# Shaping a minibinder against a CENP-V/GFA domain protein

The starting design is an 88-residue minibinder that lays its third and fourth helices against loops of a CENP-V/GFA domain-containing protein from leotiomyceta. Nothing here has been assayed: the structures and all effects on binding are model predictions.

Target: MEGECLCKAVAVKVNDDNLFGEQRRGHLCHCNNCRKVAGGIFGTNLTIEEEKVEFPKGKDNIKVYSDPDTLSGTPVKRYFCQTCGVPIMSITPIFKGKIILKLGLYPKVPVPEWESFAERRQRWETPFEGTIQYKTKSFGEKLPGSPEKAEKVQFQQ

Starting binder: GPDDFDIDNPADRERARRKLEELIAENPEEIERIKGLDKEEAVEAFIELFHKAQDKYGLEEPQEIVFFYDLMLKWFQENIEQFRSLRQ

Computed backbone of the complex, before any changes:
């Protein structure tokens, strides 16, 4: 899977054979910070091993914002293209050896497995069919009507 | 896979709790050292100990990582002064 930022200075390659199969991959987040980062009504994320991610072009054009709004004051590092501002990824100390890719760069995006902070969904939105609906944090309390498990992908991706 | 950690499975949650109990019991000197650190240093030491636990117990599934982190943080908030004011 390959993507580029808006100005095309940064390219990202994801080496994983299981992104578009029957299993859902990735997750959506409706929290305020994810909306601000995405410039949209939710963030689109893939949490993946760092060794599966390459930068064919423009790694040196990526800047970081150390976001202190965390449990410990230990920052979440938010990476973006310094030229066009498009978010690339974030890194949290909780997920050792993993990165959280922001999926807006990619023309084809995996079907998400869950939505976090789903209680913050806009009143005019509906849940994505077959996704787990977490009220707030991932793997916490589920909203009424959430499936127990994400449904397998039912269509050609 | 079918053997992945399932946060909704009581047995998996209990297994995670036993791992935390073992981590605490095996690291009494590090726990005492953390009590003597300032808040910022104590948090850094907490993260290092959490990473040690990830390596020791093979915590790779996101549900398991998050569940174990929350358990460990709750224990620290209940037992170590520097952590009592931190957000969950």
């Amino acid at each position: 899977m390959e993507g580029e930022c808006l100005c095309k200075a940064v390219a990202v390659k994801v080496n994983d054979d299981n992104l578009f199969g029957e299993q859902r991959r990735g997750h959506l987040c409706h929290c305020n910070n994810c909306r601000k980062v995405a410039g949209g009504i939710f963030g689109t994320n893939l949490t993946i091993e760092e060794e599966k991610v390459e930068f064919p072009k423009g790694k040196d054009n990526i800047k970081v914002y150390s976001d202190p709004d965390t449990l410990s004051g230990t920052p979440v590092k938010r990476y973006f293209c310094q030229t066009c501002g498009v978010p690339i990824m974030s890194i949290t100390p909780i997920f050792k050896g993993k990165i959280i890719l922001k999926l807006g760069l990619y023309p084809k995006v995996p079907v998400p497995e869950w939505e976090s902070f789903a209680e913050r969904r806009q009143r005019w939105e509906t849940p994505f069919e077959g996704t787990i609906q977490y009220k707030t944090k991932s793997f916490g309390e589920k909203l009424p009507g959430s499936p127990e498990k994400a449904e397998k992908v039912q269509f050609q991706q | 896979g079918p053997d992945d950690f399932d946060i909704d499975n009581p047995a998996d949650r209990e297994r995670a709790r036993r791992k935390l109990e073992e981590l605490i019991a095996e690291n009494p000197e590090e726990i005492e050292r953390i009590k003597g650190l300032d808040k910022e240093e104590a948090v850094e030491a907490f993260i290092e100990l959490f990473h040690k636990a990830q390596d020791k117990y093979g915590l790779e599934e996101p549900q398991e990582i998050v569940f174990f982190y929350d358990l460990m943080l709750k224990w620290f908030q209940e037992n170590i002064e520097q952590f009592r004011s931190l957000r969950q």

The center of the interface is hydrophobic. Binder F50, I65 and Y69 gather around target I94, binder I65 and V66 cover target F95, and binder I7, P62, Q63 and V66 meet target F139. Around the edge, binder D6, D8, D55 and D70 form salt bridges with target K149, K142, K96 and K137, respectively.

All changes are in the binder. Each mutant is compared with the parent sequence, meaning the best design so far.

## Q54I + I65K

Q54I + I65K is a poorer predicted binder, and the model cannot place it reliably. In the parent sequence, binder Q54 grazes target I94 and K96, while binder I65 rests against target I94 and F95. Burying a lysine's charge there would plausibly be costly, though the two changes cannot be separated.

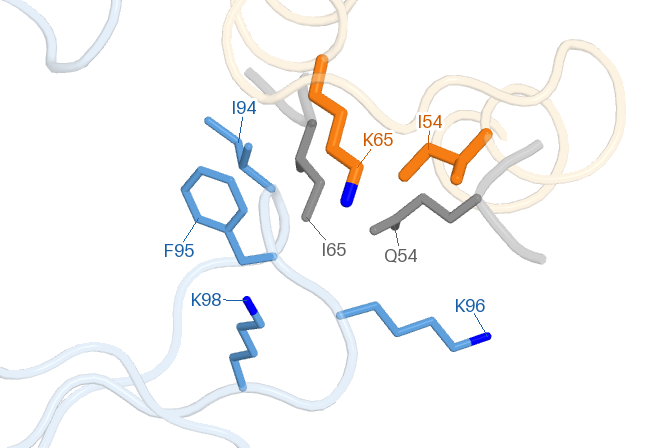
Q54I + I65K near target I94, F95, K96 and K98, with old side chains in gray, new ones in orange and target residues in blue. Throughout, dashed lines are the polar contacts of just the one model drawn; the description keeps to bonds found in a majority of the models.

## R87L

R87L is predicted to be harmless, with no gain either. The binder's arginine only brushes target L71, and leucine skims L71 and G73. Binder I7, D8 and I65 lose contacts elsewhere, apparently at little cost.

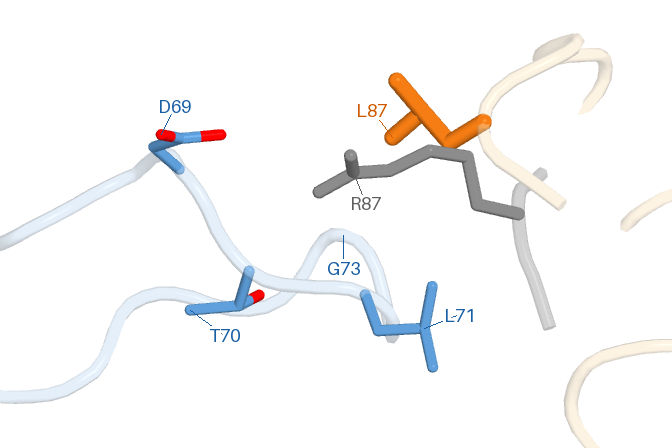
R87L beside target D69, T70, L71 and G73.

## F50L

With F50L, predicted affinity rises. Both side chains lie against target I94, but in the mutant binder Q54 gains hydrogen bonds to the backbone of target I94 and K96, and binder D55 settles against K96. The smaller leucine probably lets helix 3 seat more closely. This mutant becomes the parent sequence.

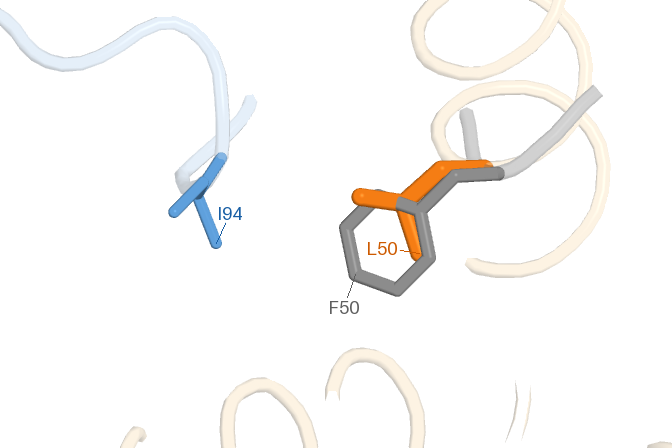
F50L next to target I94.

## L50F + I65V

L50F + I65V is strongly disfavored by the calculation. The restored phenylalanine hardly reaches target I94, although valine keeps the isoleucine's contacts with target I94 and F95. Binder D6, I7 and D8 lose their links to target K149, F139 and K142. Undoing F50L likely explains part of the loss, and the shorter valine may add to it.

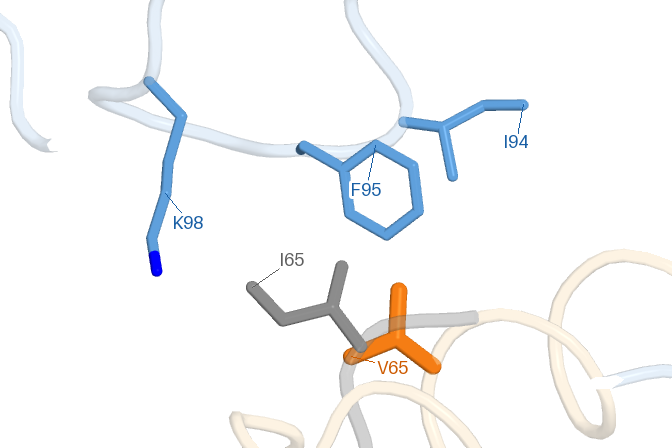
I65V with target I94, F95 and K98.

## D6E + I47A

D6E + I47A is predicted to impair binding severely, and no trustworthy arrangement emerges. In the parent sequence, binder D6 pairs with target K149 and binder I47 leans on target P93. Glutamate keeps the charge, whereas alanine removes most of a hydrophobic side chain, so I47A is the likelier cause.

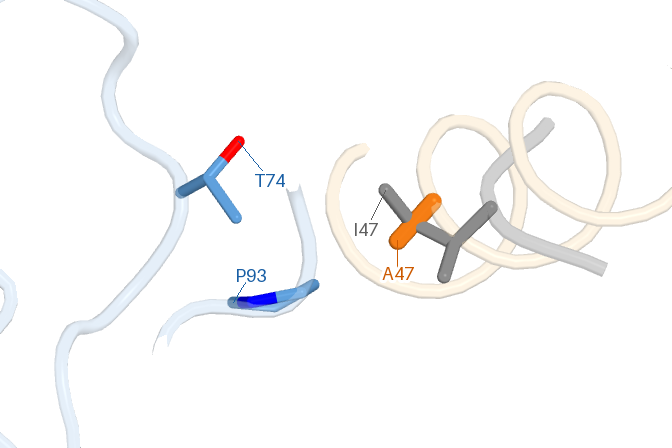
I47A near target T74 and P93.

## H51S + E60K

H51S + E60K leaves predicted affinity about level. The binder's histidine hydrogen-bonds to the backbone of target P93 and lies along target K96; serine instead hydrogen-bonds to K96. Binder position 60 binds target K98 through its own backbone, which may explain why reversing its charge is tolerated. The parent sequence stays.

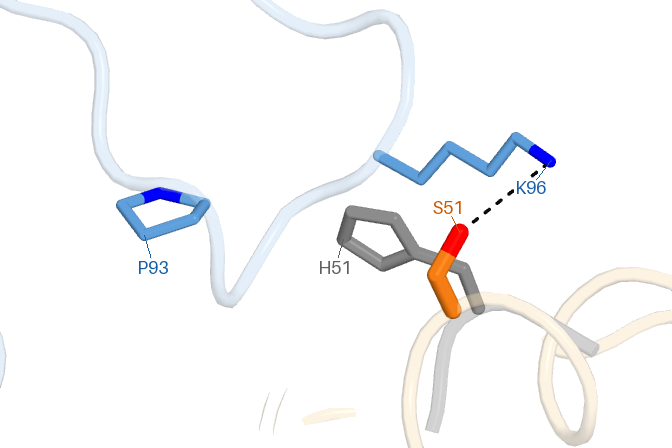
H51S beside target P93 and K96.

## I47F + E81P

I47F + E81P is a better predicted binder. Where isoleucine meets target P93 alone, the broad phenylalanine ring spreads over T74, P93 and I94. Binder P62 also gains target F95, while binder L50 eases away from I94. Binder position 81, in a loop, makes no lasting contact in either form, so the ring is the more plausible source of the gain. Both changes are carried forward.

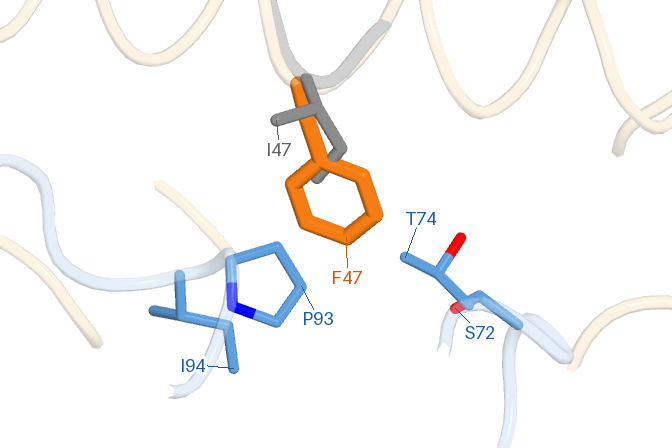
I47F among target S72, T74, P93 and I94.

## L50K + Q54N

For L50K + Q54N, predicted affinity falls sharply. Binder L50 gives up its light contact with target I94, and the hydrogen bonds from binder Q54 to the backbone of target I94 and K96 disappear. The binder moves, and its D6, I7 and D8 lose contacts too. Asparagine may be too short for those bonds, and lysine is probably a poor neighbor for I94.

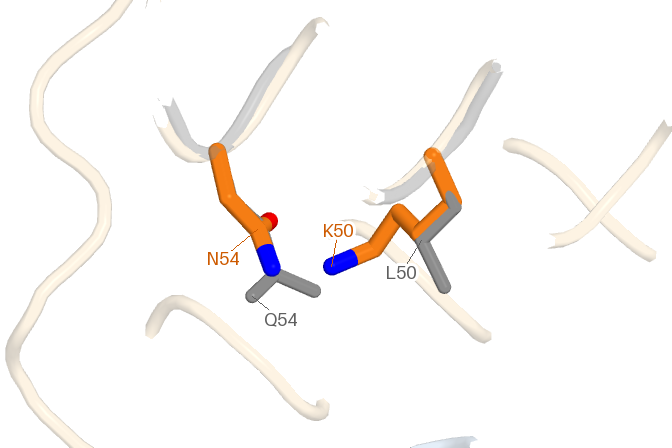
L50K + Q54N, with the old binder overlaid on the new pose and no target residue near enough to draw.

## L50I + P62V

The calculation is indifferent to L50I + P62V. Isoleucine, like leucine, just grazes target I94. At the start of binder helix 4, valine keeps proline's contacts with target F95 and F139 and adds T47, but binder I65 loses target I94. These differences may offset each other, and neither change is kept.

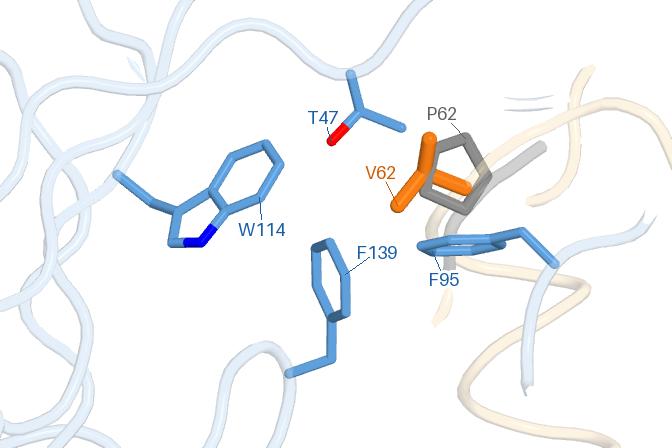
P62V with target T47, F95, W114 and F139.

## V43Y + E60R

V43Y + E60R is predicted to improve binding. Valine only skims target S72 and T74, whereas the longer tyrosine rests against S72, and binder L50 regains firm contact with target I94. Arginine retains the backbone hydrogen bond to target K98. The added contact points to tyrosine, but neither change is tested alone. This mutant is the new parent sequence.

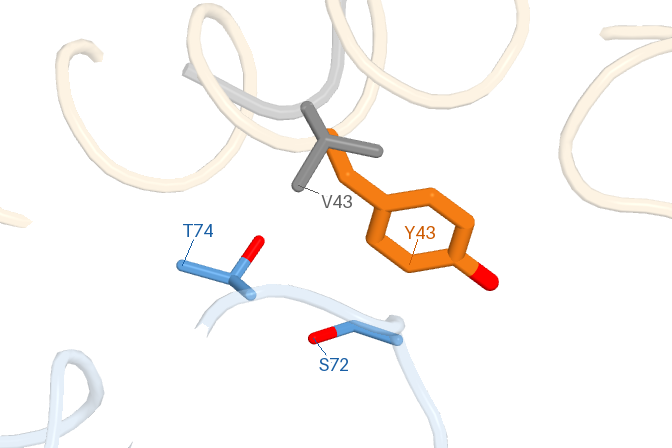
V43Y near target S72 and T74.

## P62L + R87K

P62L + R87K is predicted to be neutral. Leucine adds target T47 and K98 to proline's contacts with F95 and F139, while binder position 87 stays clear of the target. As with P62V, binder I65 loses target I94, suggesting that extra bulk here merely trades one contact for another.

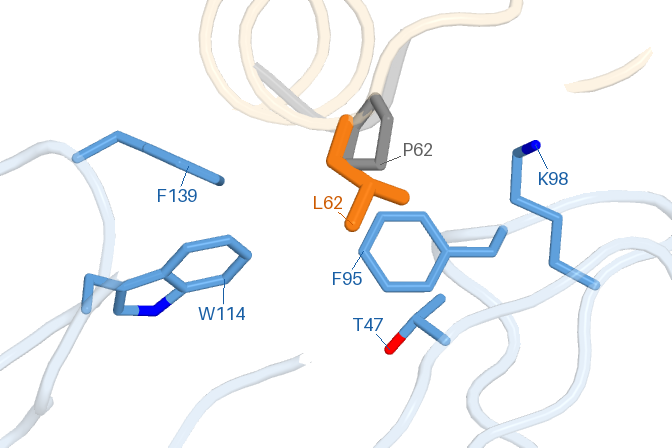
P62L among target T47, F95, K98, W114 and F139.

## H51S

H51S alone makes no appreciable difference to predicted affinity. The hydrogen bond to the backbone of target P93 goes, and serine only brushes target K96. Binder Q54 now lies against K96, perhaps compensating. The histidine seems dispensable, though the parent sequence retains it.

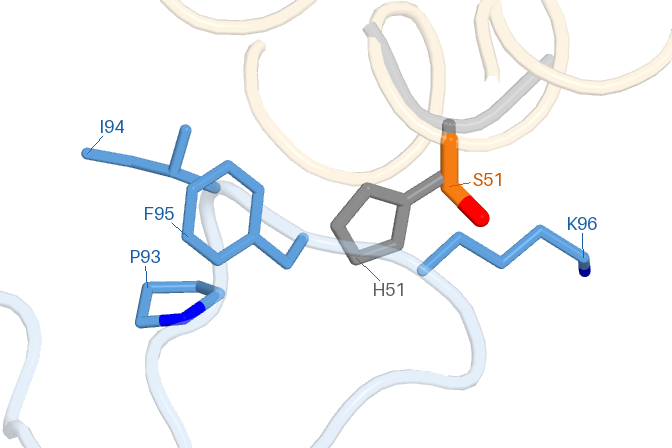
H51S with target P93, I94, F95 and K96.

## R87K

With R87K, predicted affinity holds steady. Neither side chain engages the target, and the charge is conserved. This also suggests that R87K masks no effect of P62L in their combined mutant.

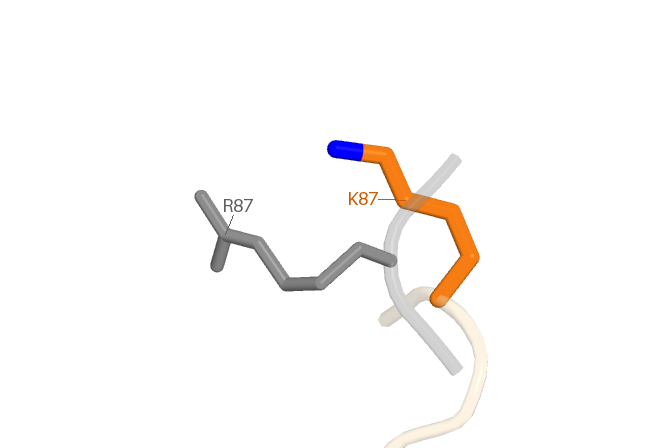
R87K, with no target residue close enough to show.

## F47H

F47H is predicted to be harmful. Phenylalanine spans target S72, T74, P93 and I94, but histidine keeps only T74 and P93. This single change shows that position 47 matters in the model, probably because a smaller, more polar ring covers the patch less well.

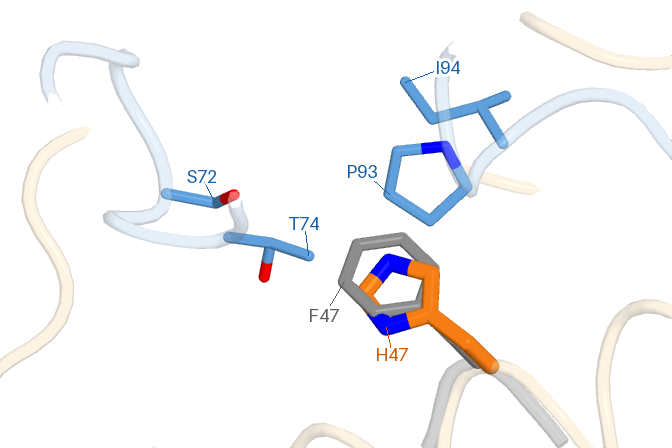
F47H against target S72, T74, P93 and I94.

## L50F + D55G

L50F + D55G is a much poorer predicted binder. Phenylalanine still meets target I94, but glycine loses both the packing and the salt bridge with target K96. The binder repositions, separating its D8, Y43 and F47 from target K149, S72 and I94, respectively. Both changes may contribute, since leucine is already favored at position 50 and glycine tends to destabilize helices.

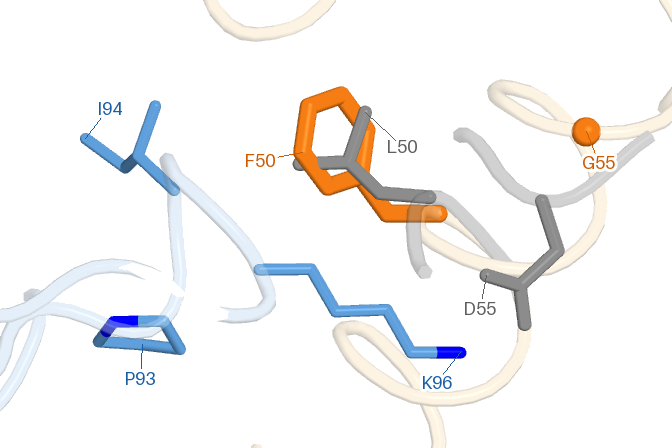
L50F + D55G beside target P93, I94 and K96.

## D8V + F47L

D8V + F47L lowers predicted affinity greatly. Valine forfeits the salt bridges to target K142 and K149, though it also removes a negative charge near target E148. Leucine holds only target P93 from the patch that phenylalanine covers, and a new contact between binder Y43 and target T74 does not rescue the mutant. The loss may come from both lost charge pairing and lost coverage.

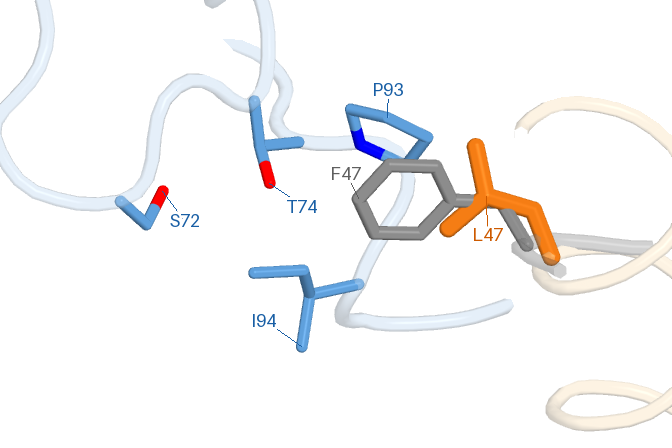
F47L near target S72, T74, P93 and I94.

## The resulting design

The best design carries V43Y + I47F + F50L + E60R + E81P. It is a far better predicted binder than the start, and its interface is modelled with confidence.

Final binder: GPDDFDIDNPADRERARRKLEELIAENPEEIERIKGLDKEEAYEAFFELLHKAQDKYGLREPQEIVFFYDLMLKWFQENIPQFRSLRQ

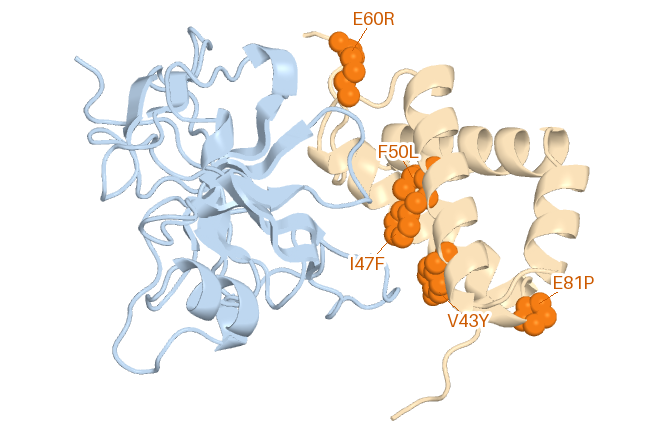
The final complex, with the target in pale blue, the binder in pale orange and the side chains that differ from the start as orange spheres.

## What this target wants

The predictions favor hydrophobic coverage of target P93, I94, F95 and F139. On binder helix 3, that means a large nonpolar ring at position 47 and a mid-sized aliphatic residue at 50, where leucine beats phenylalanine. Tyrosine at 43 may extend the coverage to target S72. On helix 4, binder I65 is best left intact, while V66 and Y69 contribute contacts but are untested.

Around this center, the favored designs use binder Q54 to hydrogen-bond with the target backbone, and aspartates at binder positions 6, 8, 55 and 70 to pair with target lysines. Evidence for these is weaker, coming from contacts and paired changes. Binder positions 51, 60, 62 and 87 tolerate the alternatives tried.

The calculations argue against a smaller or more polar residue at binder position 47 and against phenylalanine at 50. Less directly, they discourage lysine at 50 or 65, shortening Q54, and removing the charge of D8 or D55.